# Mutating a minibinder against a PD-(D/E)XK nuclease-like protein

The target was a PD-(D/E)XK nuclease-like domain-containing protein from Bradyrhizobium.

Target sequence: MLGGSPERSLIWKDPRGFWKKARPDEIPNDSGDFVDLKSTNSVLYRDTQRSIIDYGYHQQGAMVMEGARALGIPASSFTLLWVESKRPHCVRAQTLKDEDLARGAALNELAAKTFWQCFQSGVWPGPGDDRADAEYVDLPDWYRQSVDDRIKLELREAA

Starting binder: GVSVESMSKFGDITFLRLKTDSGRTVVFFSINGKEFTPEQIERLKALAADESDDDVITDDPDDPFADPNIPKFVAV

The two are predicted to dock like this:
Amino acid sequence: MLGGSPERSLIWKDPRGFWKKARPDEIPNDSGDFVDLKSTNSVLYRDTQRSIIDYGYHQQGAMVMEGARALGIPASSFTLLWVESKRPHCVRAQTLKDEDLARGAALNELAAKTFWQCFQSGVWPGPGDDRADAEYVDLPDWYRQSVDDRIKLELREAA
Amino acid sequence: GVSVESMSKFGDITFLRLKTDSGRTVVFFSINGKEFTPEQIERLKALAADESDDDVITDDPDDPFADPNIPKFVAV
Repeated sequence: MLGGSPERSLIWKDPRGFWKKARPDEIPNDSGDFVDLKSTNSVLYRDTQRSIIDYGYHQQGAMVMEGARALGIPASSFTLLWVESKRPHCVRAQTLKDEDLARGAALNELAAKTFWQCFQSGVWPGPGDDRADAEYVDLPDWYRQSVDDRIKLELREAA
Repeated sequence: GVSVESMSKFGDITFLRLKTDSGRTVVFFSINGKEFTPEQIERLKALAADESDDDVITDDPDDPFADPNIPKFVAV
């Protein structure tokens, strides 16, 4: 991957009339091969997959590619360059497949449509669905099972 | 600085709507079913506060920040 312009913001107008922004780490000269540096605790393959899903890096990549294309900048690929935050700082480079960038783009479009509907209506429901009363909360199944197993074992041993 | 206007949820989409000192609305979104953590919110507030345009490439030669009522939509 060759050099390019560092940390420039891409700002383009959605056909619906609002601004979109993406800030790739570097804009490639003419290759269209974007590279984005990501700090992580682990470069193990499963951990990188989880990080992509958890942080939406396929969506971020898709937004960068959309912005580049809207602005007439070549856009061919999006690569995550992982660096572990602790010694020995292992590195790993992973290029998102086009089909996963397409999935990211589809999720971005769903979010953009939903955002625009909220913006036009002025209605932005809160995380609690704007309820006036308290809601019940479930603790995660993994935690519930761990407690149940421990209590079952301890009760059996106490008998 | 930057203030949180709202956090909105539609299924697994979460919007974080921020208001800058200049009056501009910046909206971040997440599609993973998770709400933004306080740490993430502080990082996103810092990103929204960075309205630097030193190295901006844009398809509108007029200042895209001139109308504070037009929001920015940013993937996280």

Every structure and outcome here was computed, and none rests on a binding measurement.

## 1. Asp50 to Trp and Asp55 to Glu

In the binder's loops, Asp50 formed a salt bridge with target Arg23, while Asp55 lay against target Arg8 and hydrogen-bonded to the Ser9 backbone. The variant was predicted to bind about as well as the starting design, which remained the working design. Trp50 rested on Arg23, and Glu55 kept the old contacts and reached target Pro6. The salt bridge seemed dispensable.

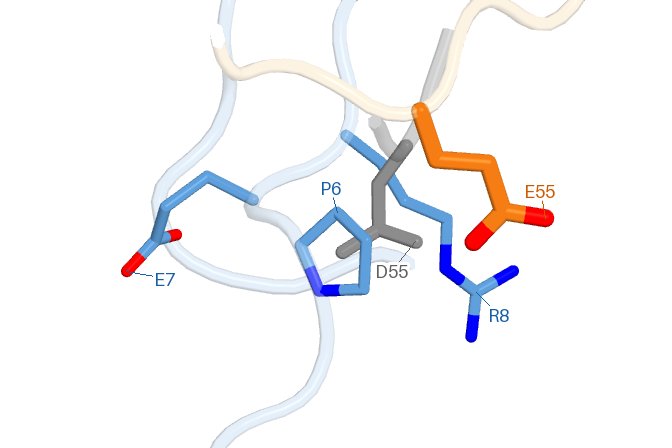
Asp55 to Glu beside target Pro6, Glu7 and Arg8, with the old side chain gray, the new one orange and the target's residues blue. Throughout, dashed lines are the polar contacts of just the one model drawn; the description keeps to bonds found in a majority of the models.

## 2. Lys9 to Arg and Phe15 to Asp

Both sat in binder strands: Lys9 hydrogen-bonded backbone to backbone with target Pro125, and Phe15 lay on target Thr114, Phe115 and Trp124. The computed call was far worse. No reliable bound arrangement emerged. A carboxylate on that largely aromatic patch was the likelier culprit, though the mutations were not separated.

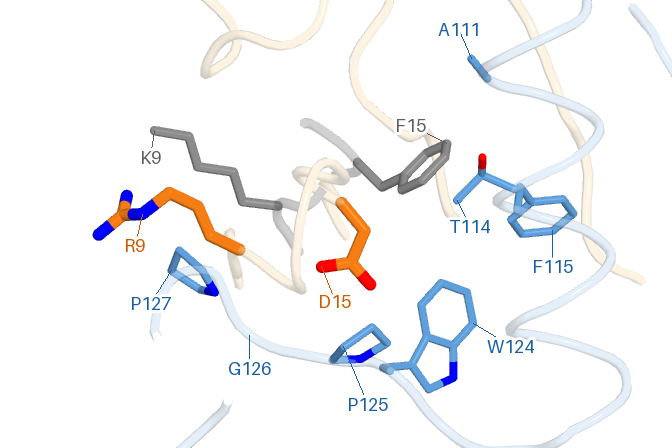
Phe15 to Asp and Lys9 to Arg, with target Thr114, Phe115, Trp124 and Pro125.

## 3. Phe65 to His and Ile70 to Phe

These binder loop residues touched a target strand, Phe65 at Ile11 and Ile70 at Trp19. Predicted affinity was essentially unchanged, and the pair was set aside. His65 only grazed Ile11, while Phe70 settled on target Gly17 and Phe18. Either both sites were tolerant, or a gain offset a loss.

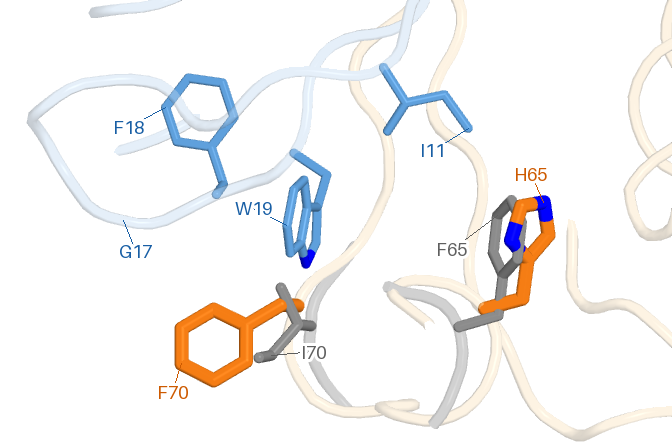
Ile70 to Phe and Phe65 to His, near target Ile11, Gly17, Phe18 and Trp19.

## 4. Ile31 to Pro

Ile31, in the loop after the binder's third strand, leaned on the target's helical Leu107 and Ala111. Modelled binding went up, and this became the working design. Pro31 only brushed target Asp54, Tyr55, Gly56 and Gln59, but binder Asn32 and Lys34 gained hydrogen bonds to the backbone of target Ile53 and Asp54, respectively. Binder Thr25 also met target Phe119. Proline restricts the backbone, so it probably helped by shaping the loop.

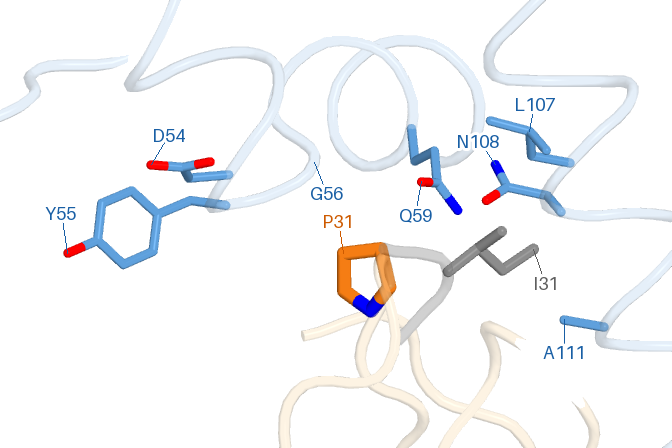
Ile31 to Pro, with target Asp54, Tyr55, Gly56, Gln59, Leu107 and Ala111.

## 5. Phe73 to His

Phe73, on the binder's fourth strand, nestled among target Phe18, Lys20, Ala111, Ala112 and Phe115. This variant was predicted to be a far worse binder than the working design. His73 preserved the backbone hydrogen bonds to target Trp19 and Lys21, but its packing shrank to Phe18 and Ala112. The smaller, polar ring apparently suited this mostly hydrophobic pocket poorly.

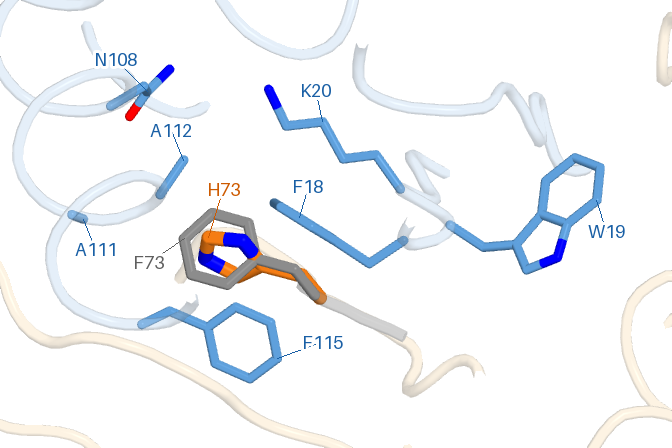
Phe73 to His among target Phe18, Lys20, Ala111, Ala112 and Phe115.

## 6. Ala66 to Ser and Lys72 to Phe

Binder Ala66, in a loop, had no lasting target contact. Lys72, on the fourth strand, touched target Trp19 and sat near the like charge of target Lys21. The prediction came out better, and both mutations entered the working design. Ser66 stayed off the target, while Phe72 covered target Ile11, Trp19 and Lys21. Trading repulsion for nonpolar packing was the plausible reason, although Phe72 was not tried alone.

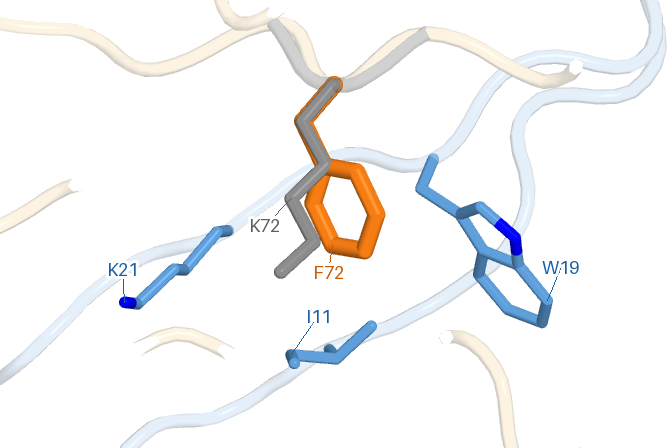
Lys72 to Phe beside target Ile11, Trp19 and Lys21.

## 7. Pro71 to Phe and Val74 to Ile

Pro71, just before the binder's fourth strand, fitted against target Phe18, Phe115 and Phe119 and hydrogen-bonded to the Trp19 backbone. Val74, within the strand, touched target Lys21. Computed affinity was sharply reduced. Phe71 faced target Ile11, Trp19 and Lys21 instead, binder Ile70 took over the backbone bond, and Ile74 met target Gln59. This suggested that the segment had slipped out of register.

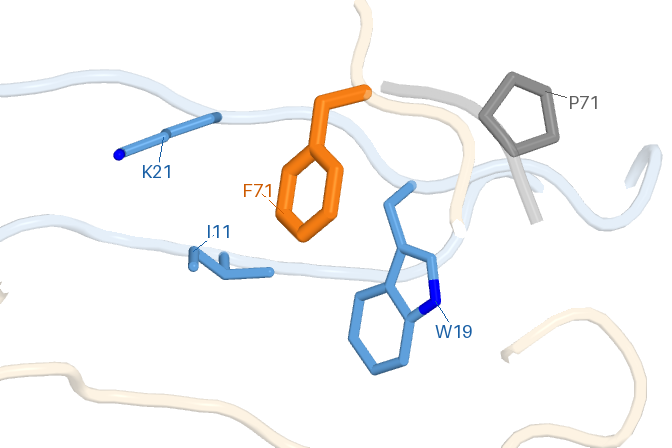
Pro71 to Phe near target Ile11, Trp19 and Lys21, with the old binder laid onto the new pose.

## 8. Phe10 to Ser and Glu35 to Arg

Phe10, on the binder's first strand, rested on target Thr114 and Pro125, while loop residue Glu35 skimmed target Pro127. Predicted binding stayed put, and neither mutation was kept. Ser10 scarcely reached Thr114, and Arg35 remained just as marginal as the glutamate. An aromatic ring therefore looked unnecessary at position 10.

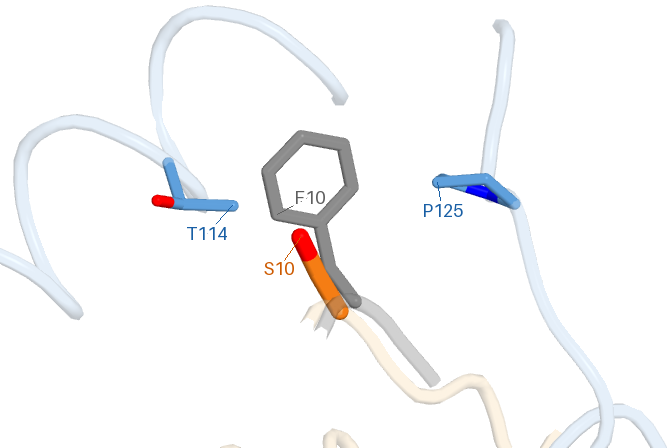
Phe10 to Ser beside target Thr114 and Pro125.

## 9. Lys34 to Arg and Asp59 to Asn

In the binder's loops, Lys34 lay against target Asp54, and Asp59 against target Trp12 and Leu71. The variant was expected to bind about as well as the working design, which stood. Arg34 extended to target Tyr55, and Asn59 retained only Leu71. Salt bridges appeared from binder Asp50 to target Arg23 and binder Asp62 to target Lys13, without evident benefit.

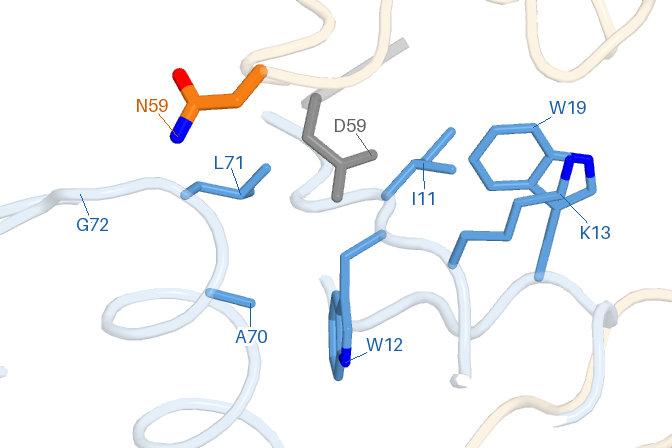
Asp59 to Asn near target Trp12 and Leu71.

## 10. Glu51 to Gln

Binder Glu51 sat in a loop with no persistent target contact. The computed call was no real difference, so the glutamate stayed. Gln51 found no partner either, as one might expect when a charge is removed outside the contact surface.

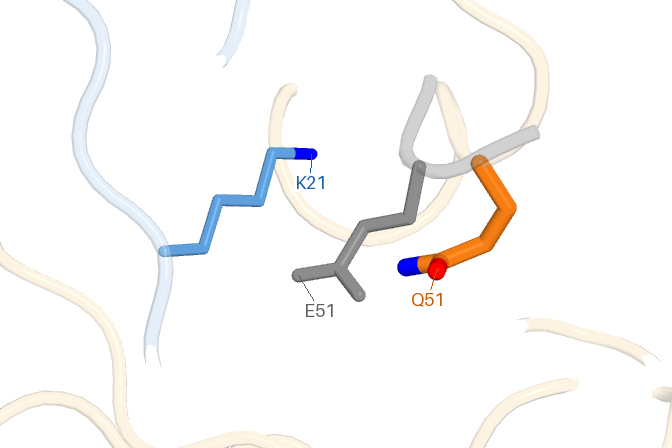
Glu51 to Gln, with target Lys21.

## 11. Ser8 to Thr and Thr14 to Val

Ser8, on the binder's first strand, touched target Trp124 and hydrogen-bonded to its backbone. Thr14, on the second, made no regular contact. Modelled affinity was about unchanged, and the pair was dropped. Thr8 lost the hydrogen bond but lay against both Trp124 and target Pro125, perhaps an even trade. Val14 stayed clear of the target.

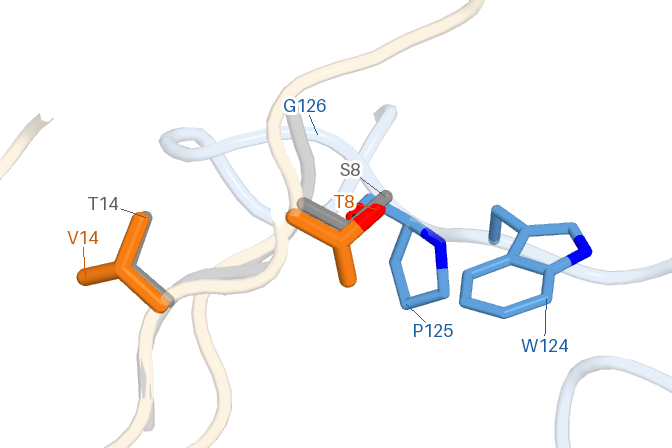
Ser8 to Thr and Thr14 to Val, with target Trp124, Pro125 and Gly126.

## 12. Pro71 to Asn and Val74 to Leu

Binder Pro71 occupied the target's cluster of Phe18, Phe115 and Phe119, and Val74 lay on target Lys21. Predicted binding went down steeply. Asn71 hardly touched target Trp19, and Leu74 moved to target Gln59 and Gln60. Binder Thr25 lost target Phe119, and binder Pro64 lost its hydrogen bond to Trp19. Losing proline's compact, rigid ring could explain this, but position 74 had changed again too.

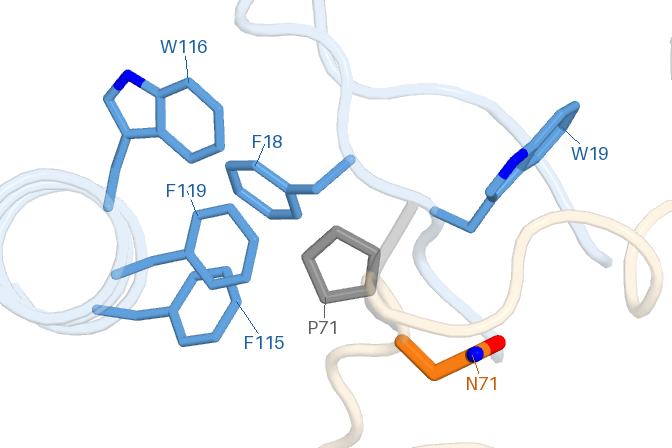
Pro71 to Asn near target Phe18, Trp19, Phe115 and Phe119.

## 13. Ile57 to Thr and Asp59 to Thr

In the binder's long loop, Ile57 contacted target Arg8, Leu10, Leu71 and Ile73, with backbone hydrogen bonds to Ser9 and Ile11. Asp59 touched target Trp12 and Leu71. The variant was predicted to match the working design and was not adopted. Thr57 kept the backbone bonds and hydrogen-bonded to Arg8, and both threonines touched Leu71. Isoleucine's broader packing seemed replaceable.

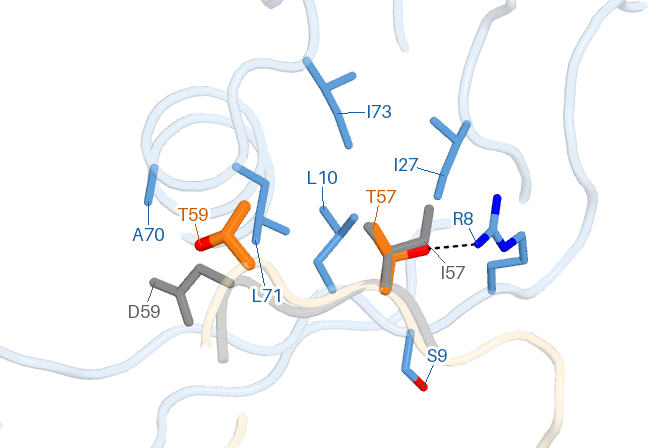
Ile57 to Thr and Asp59 to Thr, with target Arg8, Ser9, Leu10, Leu71 and Ile73.

## 14. Phe29 to Tyr

Phe29, on the binder's third strand, lay against the target's helical Asn108 and Ala111. The prediction showed little difference, and phenylalanine was retained. Tyr29 preserved that packing and added hydrogen bonds to target Gln59 and Asn108. These may only have repaid the cost of taking the hydroxyl out of water.

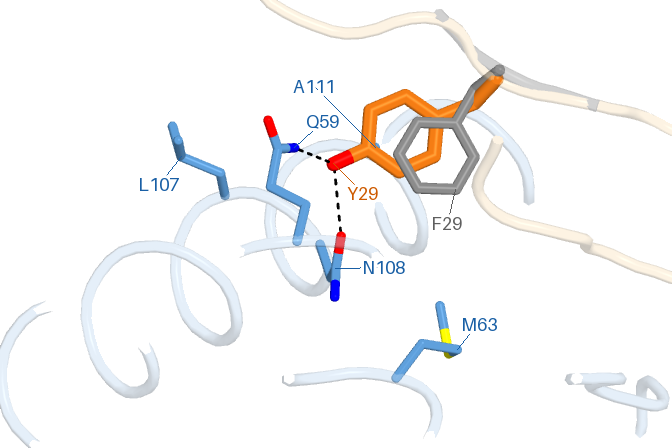
Phe29 to Tyr beside target Gln59, Asn108 and Ala111.

## 15. Asp50 to Glu and Pro71 to Ile

Binder Asp50 now only grazed target Arg23, while Pro71 sat against target Phe18, Phe115 and Phe119. Expected affinity was greatly reduced. Glu50 made a salt bridge with Arg23, but Ile71 left the phenylalanines and merely brushed target Trp19. Since position 50 had tolerated even tryptophan, and Val74 was intact this time, loss of the proline was the likeliest cause. Hydrophobicity alone did not seem to replace it.

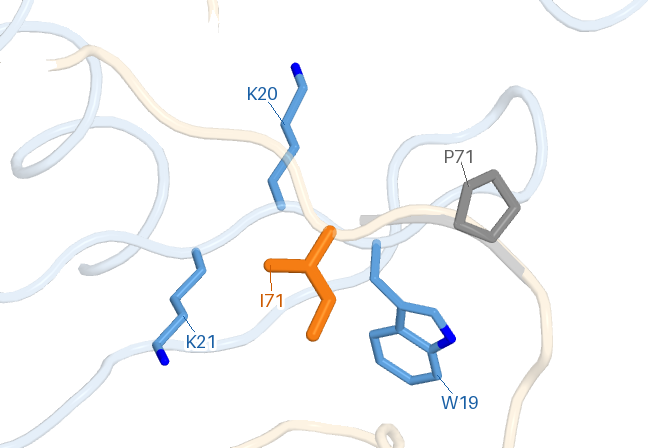
Pro71 to Ile near target Trp19, Lys20 and Lys21, with the old binder laid onto the new pose.

## 16. Phe73 to Tyr

Binder Phe73 filled the pocket lined by target Phe18, Lys20, Met63, Ala111, Ala112 and Phe115. Computed binding went down, though less drastically than with histidine. Tyr73 kept the same contacts, while binder Phe29 lost target Ala111. The contacts explained little, but both replacements suggested a pocket that disfavored polar groups.

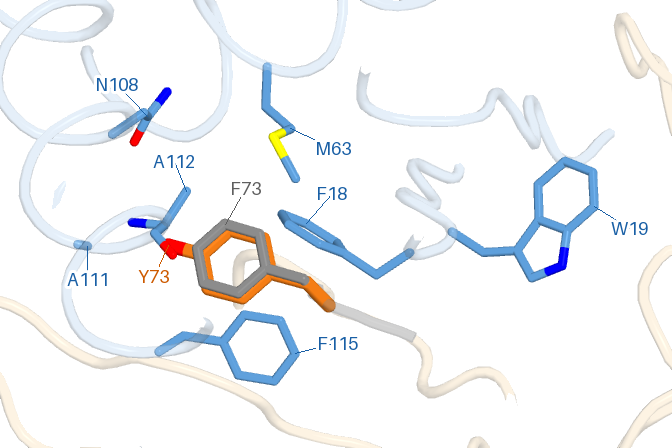
Phe73 to Tyr among target Phe18, Met63, Ala111, Ala112 and Phe115.

## 17. Lys34 to Arg and Ile57 to Trp

Binder Lys34 touched target Asp54, and Ile57 lay among target Arg8, Leu10, Leu71 and Ile73 while pairing with the Ser9 and Ile11 backbone. The variant was modelled as about as good a binder as the working design, which was kept. Arg34 shifted to target Tyr55. Trp57 touched only Ile11, and the loop lost its backbone bonds to Ser9 and Ile11. Binder Asp50 gained bonds to target Lys21 and Arg23, so either these compensated or the pairing contributed little.

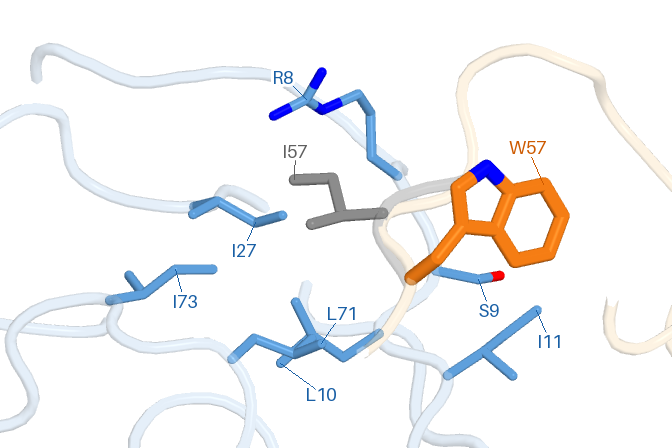
Ile57 to Trp, with target Arg8, Ser9, Leu10, Ile11, Leu71 and Ile73.

## 18. Asp60 to Trp

Asp60, in the same binder loop, rested on target Trp19. The computed call was a tie, so the aspartate remained. Trp60 touched Trp19 and also target Lys13, but the added bulk seemed to bring little, perhaps because the site was exposed.

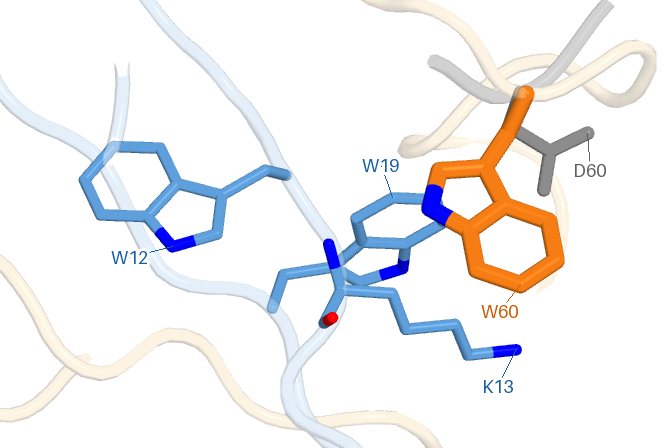
Asp60 to Trp beside target Lys13 and Trp19.

## 19. Phe10 to Leu and Ala75 to Met

Binder Phe10 lay on target Thr114 and Pro125, and Ala75, on the fourth strand, touched target Met63. Predicted affinity improved, and both mutations were carried forward. Leu10 kept the old partners and added target Cys118. Met75 stretched along target Gly56, Gln59 and Gln60, and binder Pro31 settled against target Tyr55 and Gly56. Given the earlier tolerance at position 10, methionine's reach was an attractive explanation, but neither mutation was isolated.

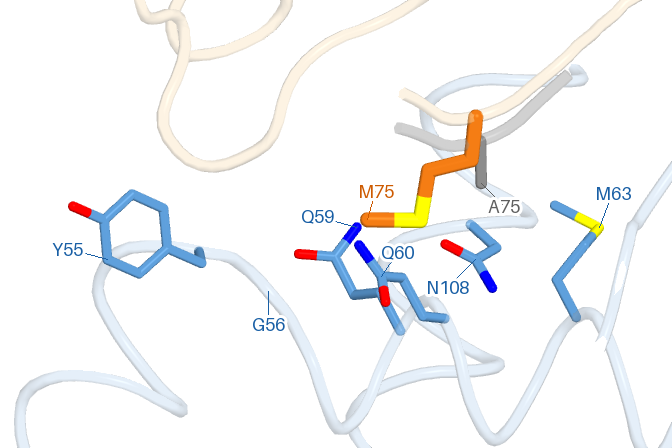
Ala75 to Met with target Gly56, Gln59, Gln60 and Met63.

## What the target wants from a binder

The best design combined Phe10 to Leu, Ile31 to Pro, Ala66 to Ser, Lys72 to Phe and Ala75 to Met. It was predicted to bind far better than the start, with a confidently modelled interface.

Final binder: GVSVESMSKLGDITFLRLKTDSGRTVVFFSPNGKEFTPEQIERLKALAADESDDDVITDDPDDPFSDPNIPFFVMV

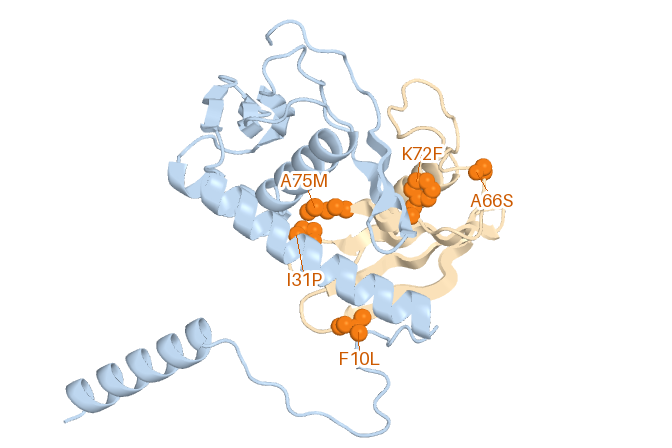
The whole final complex, with the target pale blue, the binder pale orange and side chains that differ from the start as orange spheres.

The predictions favored a largely nonpolar core, with binder residues 71 and 73 hydrogen-bonded to the backbone of target Trp19. They preferred proline at 71, against target Phe18, Phe115 and Phe119, and phenylalanine at 73, against target Phe18, Ala111, Ala112 and Phe115. Binder Phe15, on target Thr114, Phe115 and Trp124, probably belonged to this core too.

Around it, they favored proline at binder position 31. With less certainty, because the mutations came in pairs, they favored an uncharged aromatic at 72, over target Ile11 and Trp19, and methionine at 75, along target Gln59 and Gln60. Position 10 accepted several side chains.

The predictions argued against replacing binder Pro71, adding polarity at 73 and, more tentatively, placing an acid at 15. Extra salt bridges, a hydroxyl at 29 and the substitutions tried in the binder's loop from 50 to 60 brought no clear predicted gain.